# Side-chain edits in a minibinder against a bacterial CPCC domain protein

The binder covers a surface of a bacterial cysteine-rich CPCC domain-containing protein made of short strands, a helical segment and surrounding loops. This surface mixes acidic, aromatic and aliphatic side chains, with arginines along one side.

Target sequence: MNEPHPCPCCGYLQFSEPPGSYDICPICFWEDDGLQLEFATTLEGGANHITLLEAQRNYRRFGACVESMRASVRAATSDDARDPTWRPIDPEQDSFADWDEDARERAPAGADRYYWRPTFWRRAR

Starting binder, 67 residues: MSLKEKKIIAQKIKKIILKSIDKQIFPLLDDNDDDDDSKKELKELKKLYDFYSSEEFFNFLVFIIPN

Predicted starting complex, target first:
């Protein structure tokens, strides 16, 4: 009954939980690590061992978040629902917290954690 | 038990541990109370996150799961 949630690497609605399920997307192989979504340009560690930014670039290039997993994923089809607003990270437009900094301020309760949505809490304005 | 089956179990264990760490980290990220105890706690939790998300820990889990 739960609404499906987008994989941030490929945009397809493959997760049954909000960010942080640690489930693996069958389309791109991204593991749903909510900290790597939050720190999308700086956190190279975590479940995926590359940043979300790099994982998205890889998916566009060869169809998986890392090259070694190309044979382990399935290509998306027209039957796979995608978040229609999803887009790859735009480093010029999108703002992310920095994993290597000690302080993080102003994440309001209930904030939208998906960077591509207009309700994203770090939206520049 | 096959290697594939051991990896499935290891992934489930890793998921439980990391979700527990995330539940402690996210409130500290969202808290604008900038005291020294909160900063120290977050720093220690980041170390735990790095360790339990590592390939070394995953491989350890696979190794100790009995056949």
């Amino acid at each position: 009954m739960n609404e499906p949630h987008p994989c941030p690497c490929c945009g397809y609605l493959q997760f049954s939980e909000p960010p942080g399920s640690y489930d693996i997307c069958p389309i791109c192989f991204w593991e749903d690590d909510g900290l790597q979504l939050e720190f999308a340009t700086t956190l190279e560690g975590g479940a995926n061992h590359i940043t979300l930014l790099e994982a998205q670039r890889n998916y566009r290039r060869f169809g998986a978040c890392v090259e070694s997993m190309r044979a382990s994923v399935r290509a998306a089809t027209s039957d796979d629902a995608r978040d229609p607003t999803w887009r790859p990270i735009d480093p010029e437009q999108d703002s992310f917290a920095d994993w290597d900094e000690d302080a993080r301020e102003r994440a309001p309760a209930g904030a939208d954690r998906y960077y591509w949505r207009p309700t994203f809490w770090r939206r520049a304005r | 038990m096959s290697l594939k089956e051991k990896k499935i179990i290891a992934q489930k264990i890793k998921k439980i541990i990391l979700k527990s760490i995330d539940k402690q980290i996210f409130p500290l990220l969202d808290d604008n109370d900038d005291d020294d105890d909160s900063k120290k706690e977050l720093k220690e939790l980041k170390k735990l996150y790095d360790f339990y998300s590592s390939e070394e820990f995953f491989n350890f889990l696979v190794f100790i799961i009995p056949n």

All structures and effects on binding come from structure prediction, so they are plausible estimates and not measurements. Edits always refer to the binder, and each variant is compared with the parent sequence, the best design up to that point.

## 1. Positions 11, 19, 22 and 29

The edits are Q to K at position 11, K to N at 19, D to E at 22 and L to W at 29. The original residues contact target E31, E17, Y22 and F39, respectively. The variant is predicted to be very harmful. The tryptophan reaches target L35, F39, W99 and A103, but the binder shifts, and the lost polar bonds to target E31, E17 and Y22 may outweigh that packing.

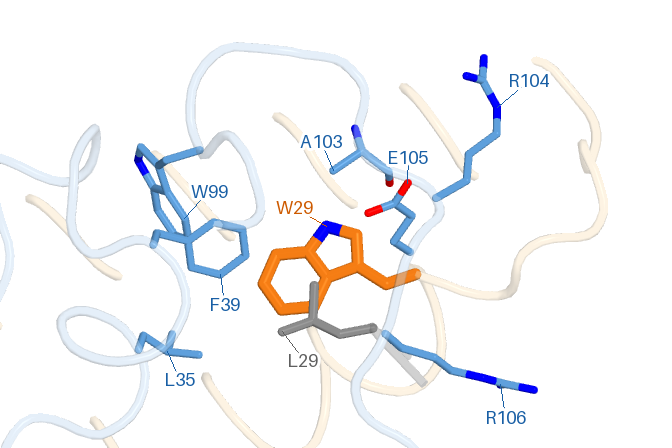
L to W at position 29 beside target L35, F39, W99 and A103, with the old side chain gray, the new one orange and target residues blue. Only one of the repeated predictions is pictured each time, with dashes for its possible hydrogen bonds; the text follows the consensus of the predictions, so the two can differ.

## 2. Positions 14 and 18

K to H at position 14 alters a salt bridge partner of target E31, and L to D at 18 replaces a residue resting on target Y22. The pair is predicted to be strongly harmful. No reliable binding mode emerges, perhaps because a nonpolar contact becomes a negative charge facing an acidic surface.

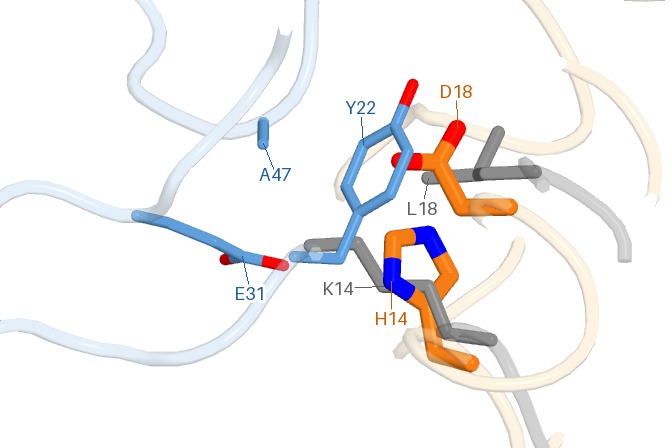
K to H at position 14 and L to D at 18, overlaid on the parent pose near target Y22, E31 and A47.

## 3. Positions 22 and 31

This variant combines D to E at position 22 with D to N at 31. Binder D22 hydrogen-bonds to target Y22, while binder D31 grazes target R104. The combination is predicted to be helpful and becomes the parent sequence. The longer glutamate keeps its bond, packs against target G34 and L35, and reaches the backbone of G34. Binder N31 forms a backbone hydrogen bond with target R106, so either edit could contribute.

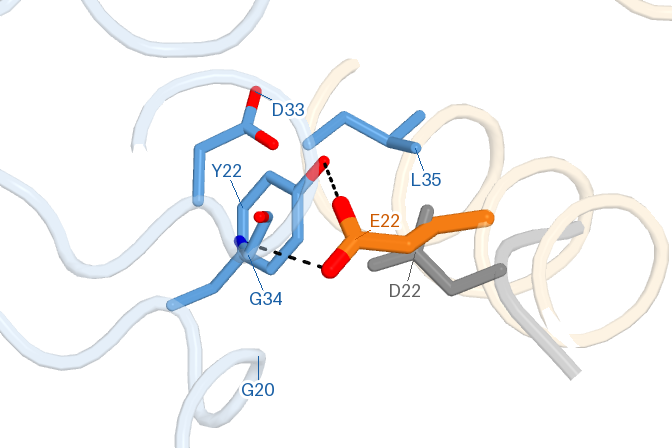
D to E at position 22 beside target Y22, D33, G34 and L35.

## 4. Positions 22 and 43

E to R at position 22 reverses the charge against target Y22, G34 and L35, and K to Q at 43 changes a residue skimming target D102. The prediction is severe harm, with no dependable placement of the binder. Although target D33 is nearby, arginine may be too large here and cannot accept hydrogen bonds as glutamate does.

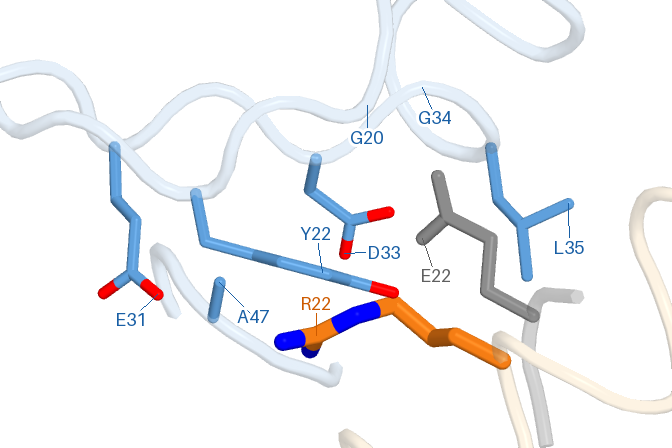
E to R at position 22 near target Y22, D33, G34 and L35.

## 5. Positions 14, 18, 25 and 50

The edits are K to Q at position 14, L to Q at 18, I to P at 25 and D to E at 50. In the parent sequence, these residues contact target H49, Y22, L35 and W99, respectively. Together the edits are predicted to be very harmful. The binder sits differently, and none of the four holds a stable contact. Proline probably distorts the first helix, while glutamine removes nonpolar surface at 18.

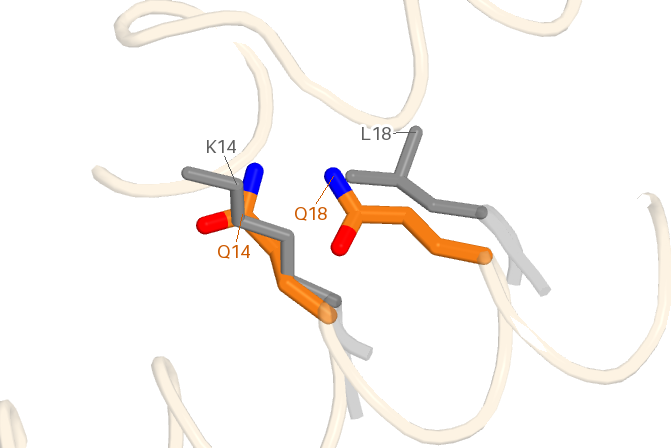
L to Q at position 18 and K to Q at 14, with the old binder overlaid on the new pose and no target residue close enough to draw.

## 6. Positions 15 and 49

K to V at position 15 accompanies Y to F at 49. The lysine contacts target Y22, and the tyrosine bonds to target D33 amid L35, L43, G46 and W99. The variant is predicted to be harmless, and the parent sequence stays. Both residues keep their packing but lose their hydrogen bonds, suggesting that the ring at 49 matters more than its hydroxyl.

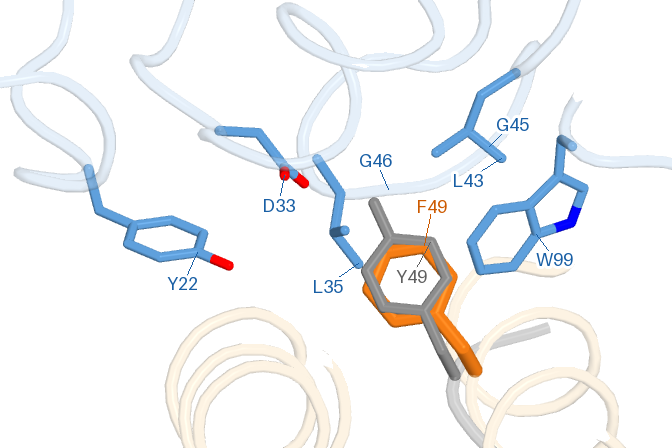
Y to F at position 49 among target D33, L35, L43, G46 and W99.

## 7. Positions 19, 29, 46 and 49

Here the edits are K to M at position 19, L to M at 29, K to E at 46 and Y to W at 49. The old residues touch target S21, F39, W99 and D33, respectively, among others. The set is predicted to be highly harmful and yields no trustworthy complex. Glutamate cannot donate the lysine's hydrogen bonds to the backbone of target W99 and E101, and tryptophan may crowd its site.

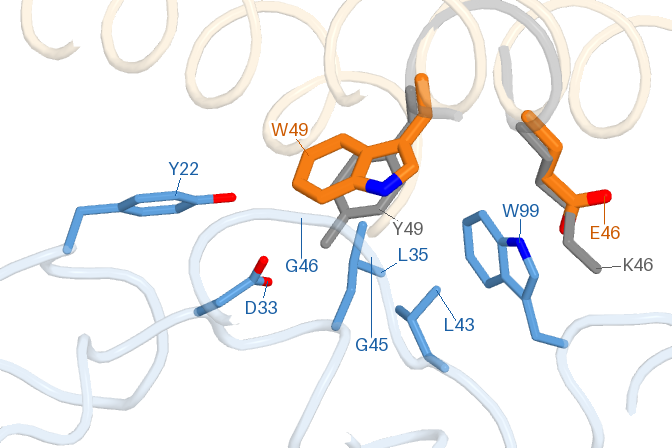
Y to W at position 49 and K to E at 46, overlaid on the parent pose near target D33, L35, L43 and W99.

## 8. Positions 30 and 53

D to V at position 30 replaces a salt bridge partner of target R113, and S to A at 53 replaces a hydrogen bond partner of target G46. The pair is predicted to be harmless but is not retained. Valine meets target A107 and alanine still lies against target G46, so packing may offset the lost polar bonds.

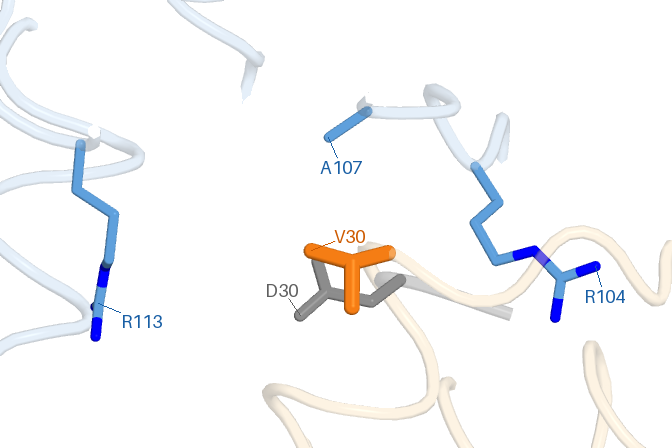
D to V at position 30 near target R104, A107 and R113.

## 9. Positions 28 and 55

L to I at position 28 and E to K at 55 change two residues without lasting target contacts. This variant is predicted to be helpful and is carried forward. Binder K55 now rests on target H49, and binder Q11 and K14 regain bonds to target E31. Making the binder less negative may suit this acidic surface, though the edits are not tested separately.

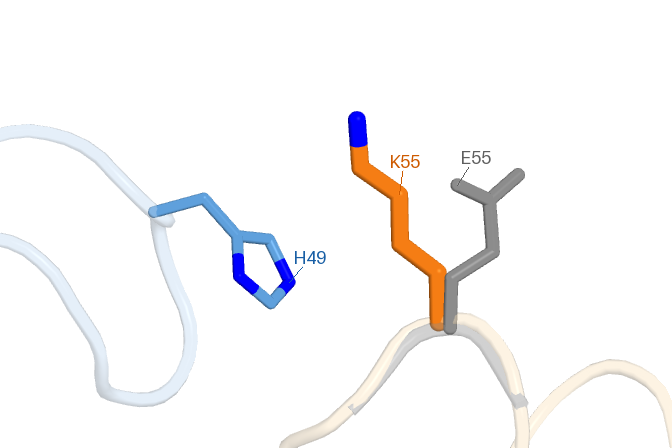
E to K at position 55 beside target H49, with the old binder overlaid on the new pose.

## 10. Positions 11, 41, 50 and 53

The edits are Q to H at position 11, E to R at 41, D to A at 50 and S to A at 53. Binder Q11 contacts target I24 and E31, binder S53 contacts target G46 and H49, and the other two have no persistent partner. The set is predicted to be helpful, and all four edits enter the parent sequence. Histidine keeps the glutamine's contacts and adds a hydrogen bond to the backbone of target Y22. Removing two acidic side chains may also ease repulsion.

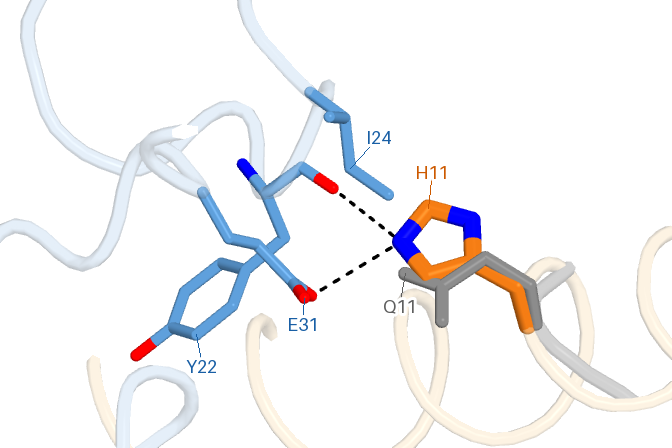
Q to H at position 11 beside target Y22, I24 and E31.

## 11. Positions 29, 49, 54 and 55

This variant has L to F at position 29, Y to F at 49, S to E at 54 and K to M at 55. The leucine meets target F39, the tyrosine lies between target L35 and W99, and the other two adjoin target H49. A very harmful effect is predicted, with no credible docking. Since variant 6 tolerates phenylalanine at 49, bulk at 29 or the more negative charge is a likelier cause.

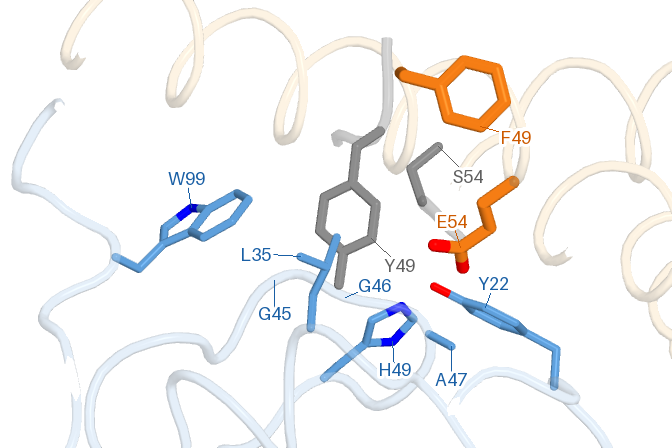
Y to F at position 49 and S to E at 54, overlaid on the parent pose near target L35, G46, H49 and W99.

## 12. Positions 19 and 31

K to T at position 19 is paired with N to Q at 31. The lysine forms a salt bridge with target E17 and lies on S21 and Y22, while the asparagine's backbone bonds to target R106. The pair is predicted to be harmful. Both replacements only brush the target, and threonine presumably lacks the reach and charge to engage target E17.

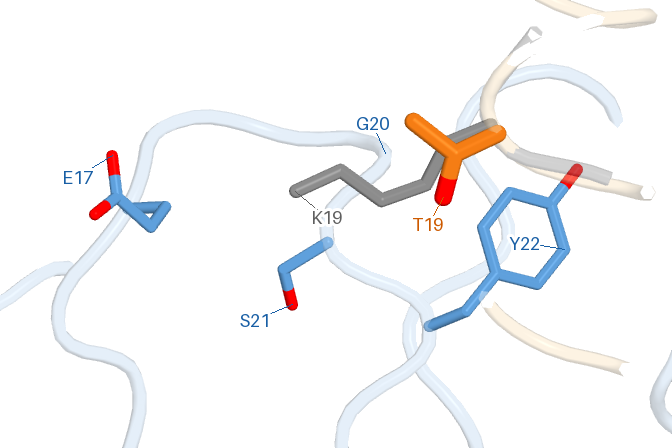
K to T at position 19 near target E17, G20, S21 and Y22.

## 13. Positions 22 and 55

The edits are E to S at position 22, which bonds to target Y22, G34 and L35, and K to E at 55, which rests on target H49. They too are predicted to be harmful. Serine keeps only packing with target L35, probably being too short for those bonds. Position 55 still touches target H49, but its negative charge may add to the cost.

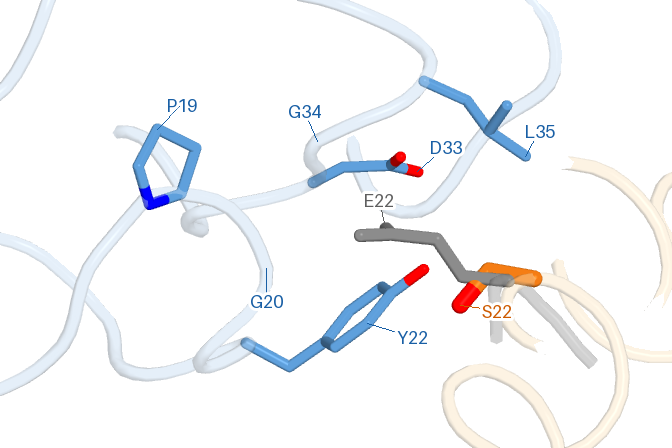
E to S at position 22 near target Y22, D33, G34 and L35.

## 14. Positions 22 and 26

E to L at position 22 and F to L at 26 replace two residues covering target G34 and L35, with the phenylalanine also reaching target E38. The predicted effect is strongly harmful. Leucine at 22 touches target L35 without hydrogen bonding, and leucine at 26 makes only glancing contact. This patch appears to need polar bonds as well as broad packing.

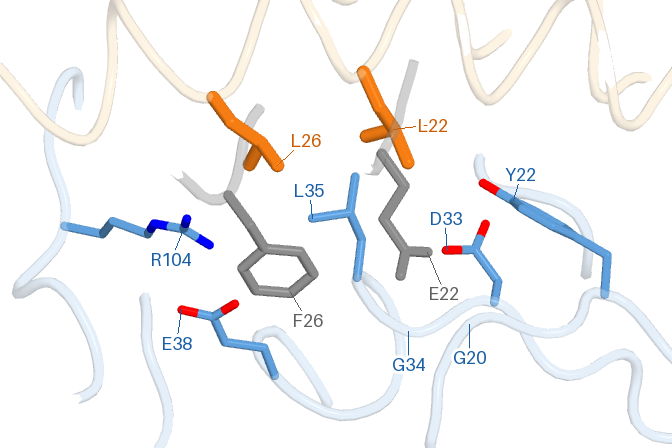
E to L at position 22 and F to L at 26 near target Y22, G34, L35 and E38.

## 15. Positions 4, 8, 32 and 49

The edits are K to E at position 4, I to A at 8, N to G at 32 and Y to H at 49. The first two sites lack steady partners, binder N32 contacts target R104 and R106, and binder Y49 bonds to target D33 within its nonpolar site. The variant is predicted to be harmless, leaving the parent sequence in place. Glycine loosens the arginine contacts, but histidine bonds to target Y22 and D33 and packs on L35 and G46, apparently an adequate substitute.

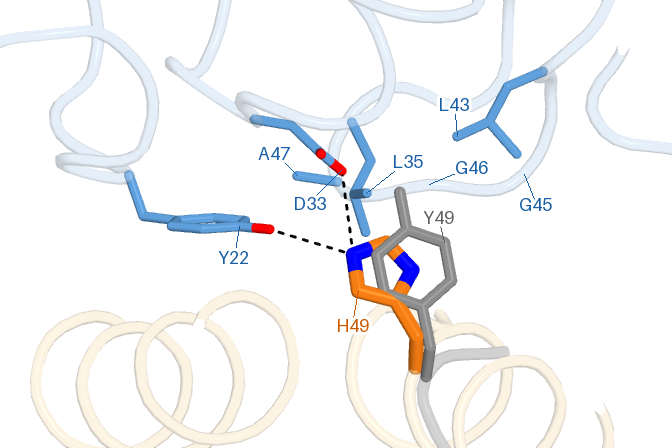
Y to H at position 49 among target Y22, D33, L35 and G46.

## 16. Positions 22, 31, 46 and 49

This variant carries E to F at position 22, N to E at 31, K to I at 46 and Y to W at 49. The old residues hydrogen-bond to target Y22, R106, W99 and D33, respectively. The combination is predicted to be very harmful. Tryptophan keeps much of the tyrosine's packing, but the other three sites lose their hydrogen bonds. Binder F26 also leaves target G34 and L35, possibly displaced by the new ring at 22.

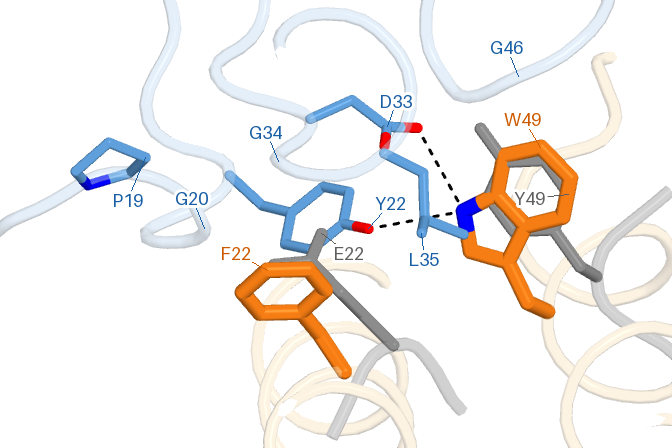
E to F at position 22 and Y to W at 49 near target Y22, D33, G34, L35 and G46.

## 17. Positions 22 and 46

E to Q at position 22 neutralizes the residue bonded to target Y22, G34 and L35, while K to G at 46 removes a side chain lying on target W99. Substantial harm is predicted. Glutamine retains only target Y22, glycine scarcely reaches target W99, and binder Y49 loses target L43 and W99. Glycine may also weaken the second helix, so the loss cannot be assigned to one edit.

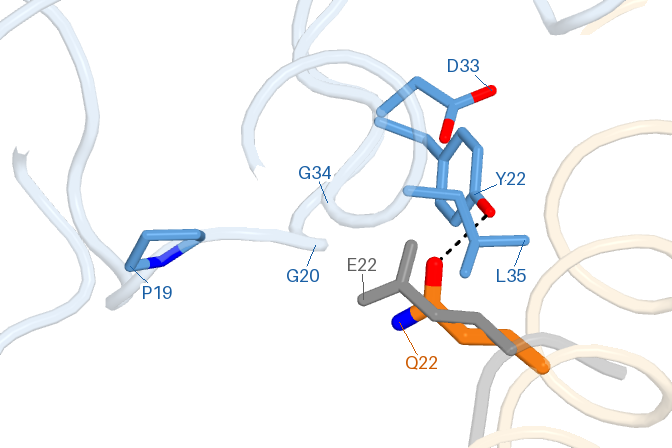
E to Q at position 22 near target Y22, D33, G34 and L35.

## 18. Positions 14 and 29

K to Y at position 14 changes the salt bridge partner of target E31, and L to H at 29 changes the residue against target F39. The pair is predicted to be very harmful. Tyrosine hydrogen-bonds to target E31 and packs on Y22, but binder H11 loses target I24 and E31, perhaps through crowding. The more polar histidine at 29 finds no lasting partner.

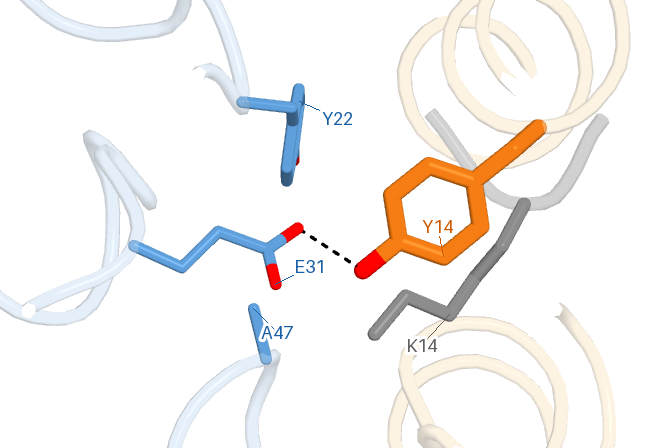
K to Y at position 14 near target Y22, E31 and A47.

## What the predictions favor

The best design is variant 10, which includes the edits from variants 3 and 9. It is predicted to bind far better than the starting binder, with a confidently modelled interface.

Final binder: MSLKEKKIIAHKIKKIILKSIEKQIFPILDNNDDDDDSKKRLKELKKLYAFYASKEFFNFLVFIIPN

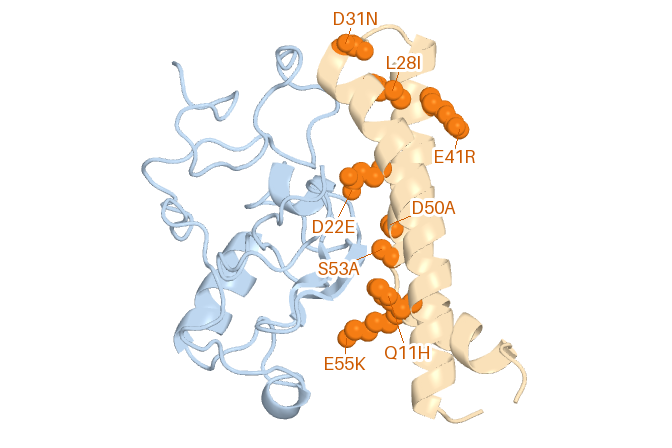
The final complex, with the target pale blue, the binder pale orange and side chains that differ from the start as orange spheres.

Because the edits come in groups, preferences at single positions are inferences. Along the first helix, the predictions favor histidine at 11 and lysines at 14 and 19, facing target E31 and E17. Glutamate at 22 is favored despite nearby target D33, probably because it bonds to target Y22 and the backbone of G34 and L35. Binder L18, I25, F26 and L29 provide nonpolar cover from target Y22 across L35 to F39.

On the second helix, the predictions favor lysine at 46 against target W99 and a single ring at 49, whether tyrosine, phenylalanine or histidine. Alanine fits at 53 beside target G46, and lysine suits 55. Positions 15, 30 and 32 appear more forgiving.

The changes to avoid are those seen only in variants predicted to bind worse: proline within the first helix, polar residues at 18, replacement of the lysines at 14, 19 or 46, tryptophan at 49, aromatic rings at 29, and non-acidic residues at 22.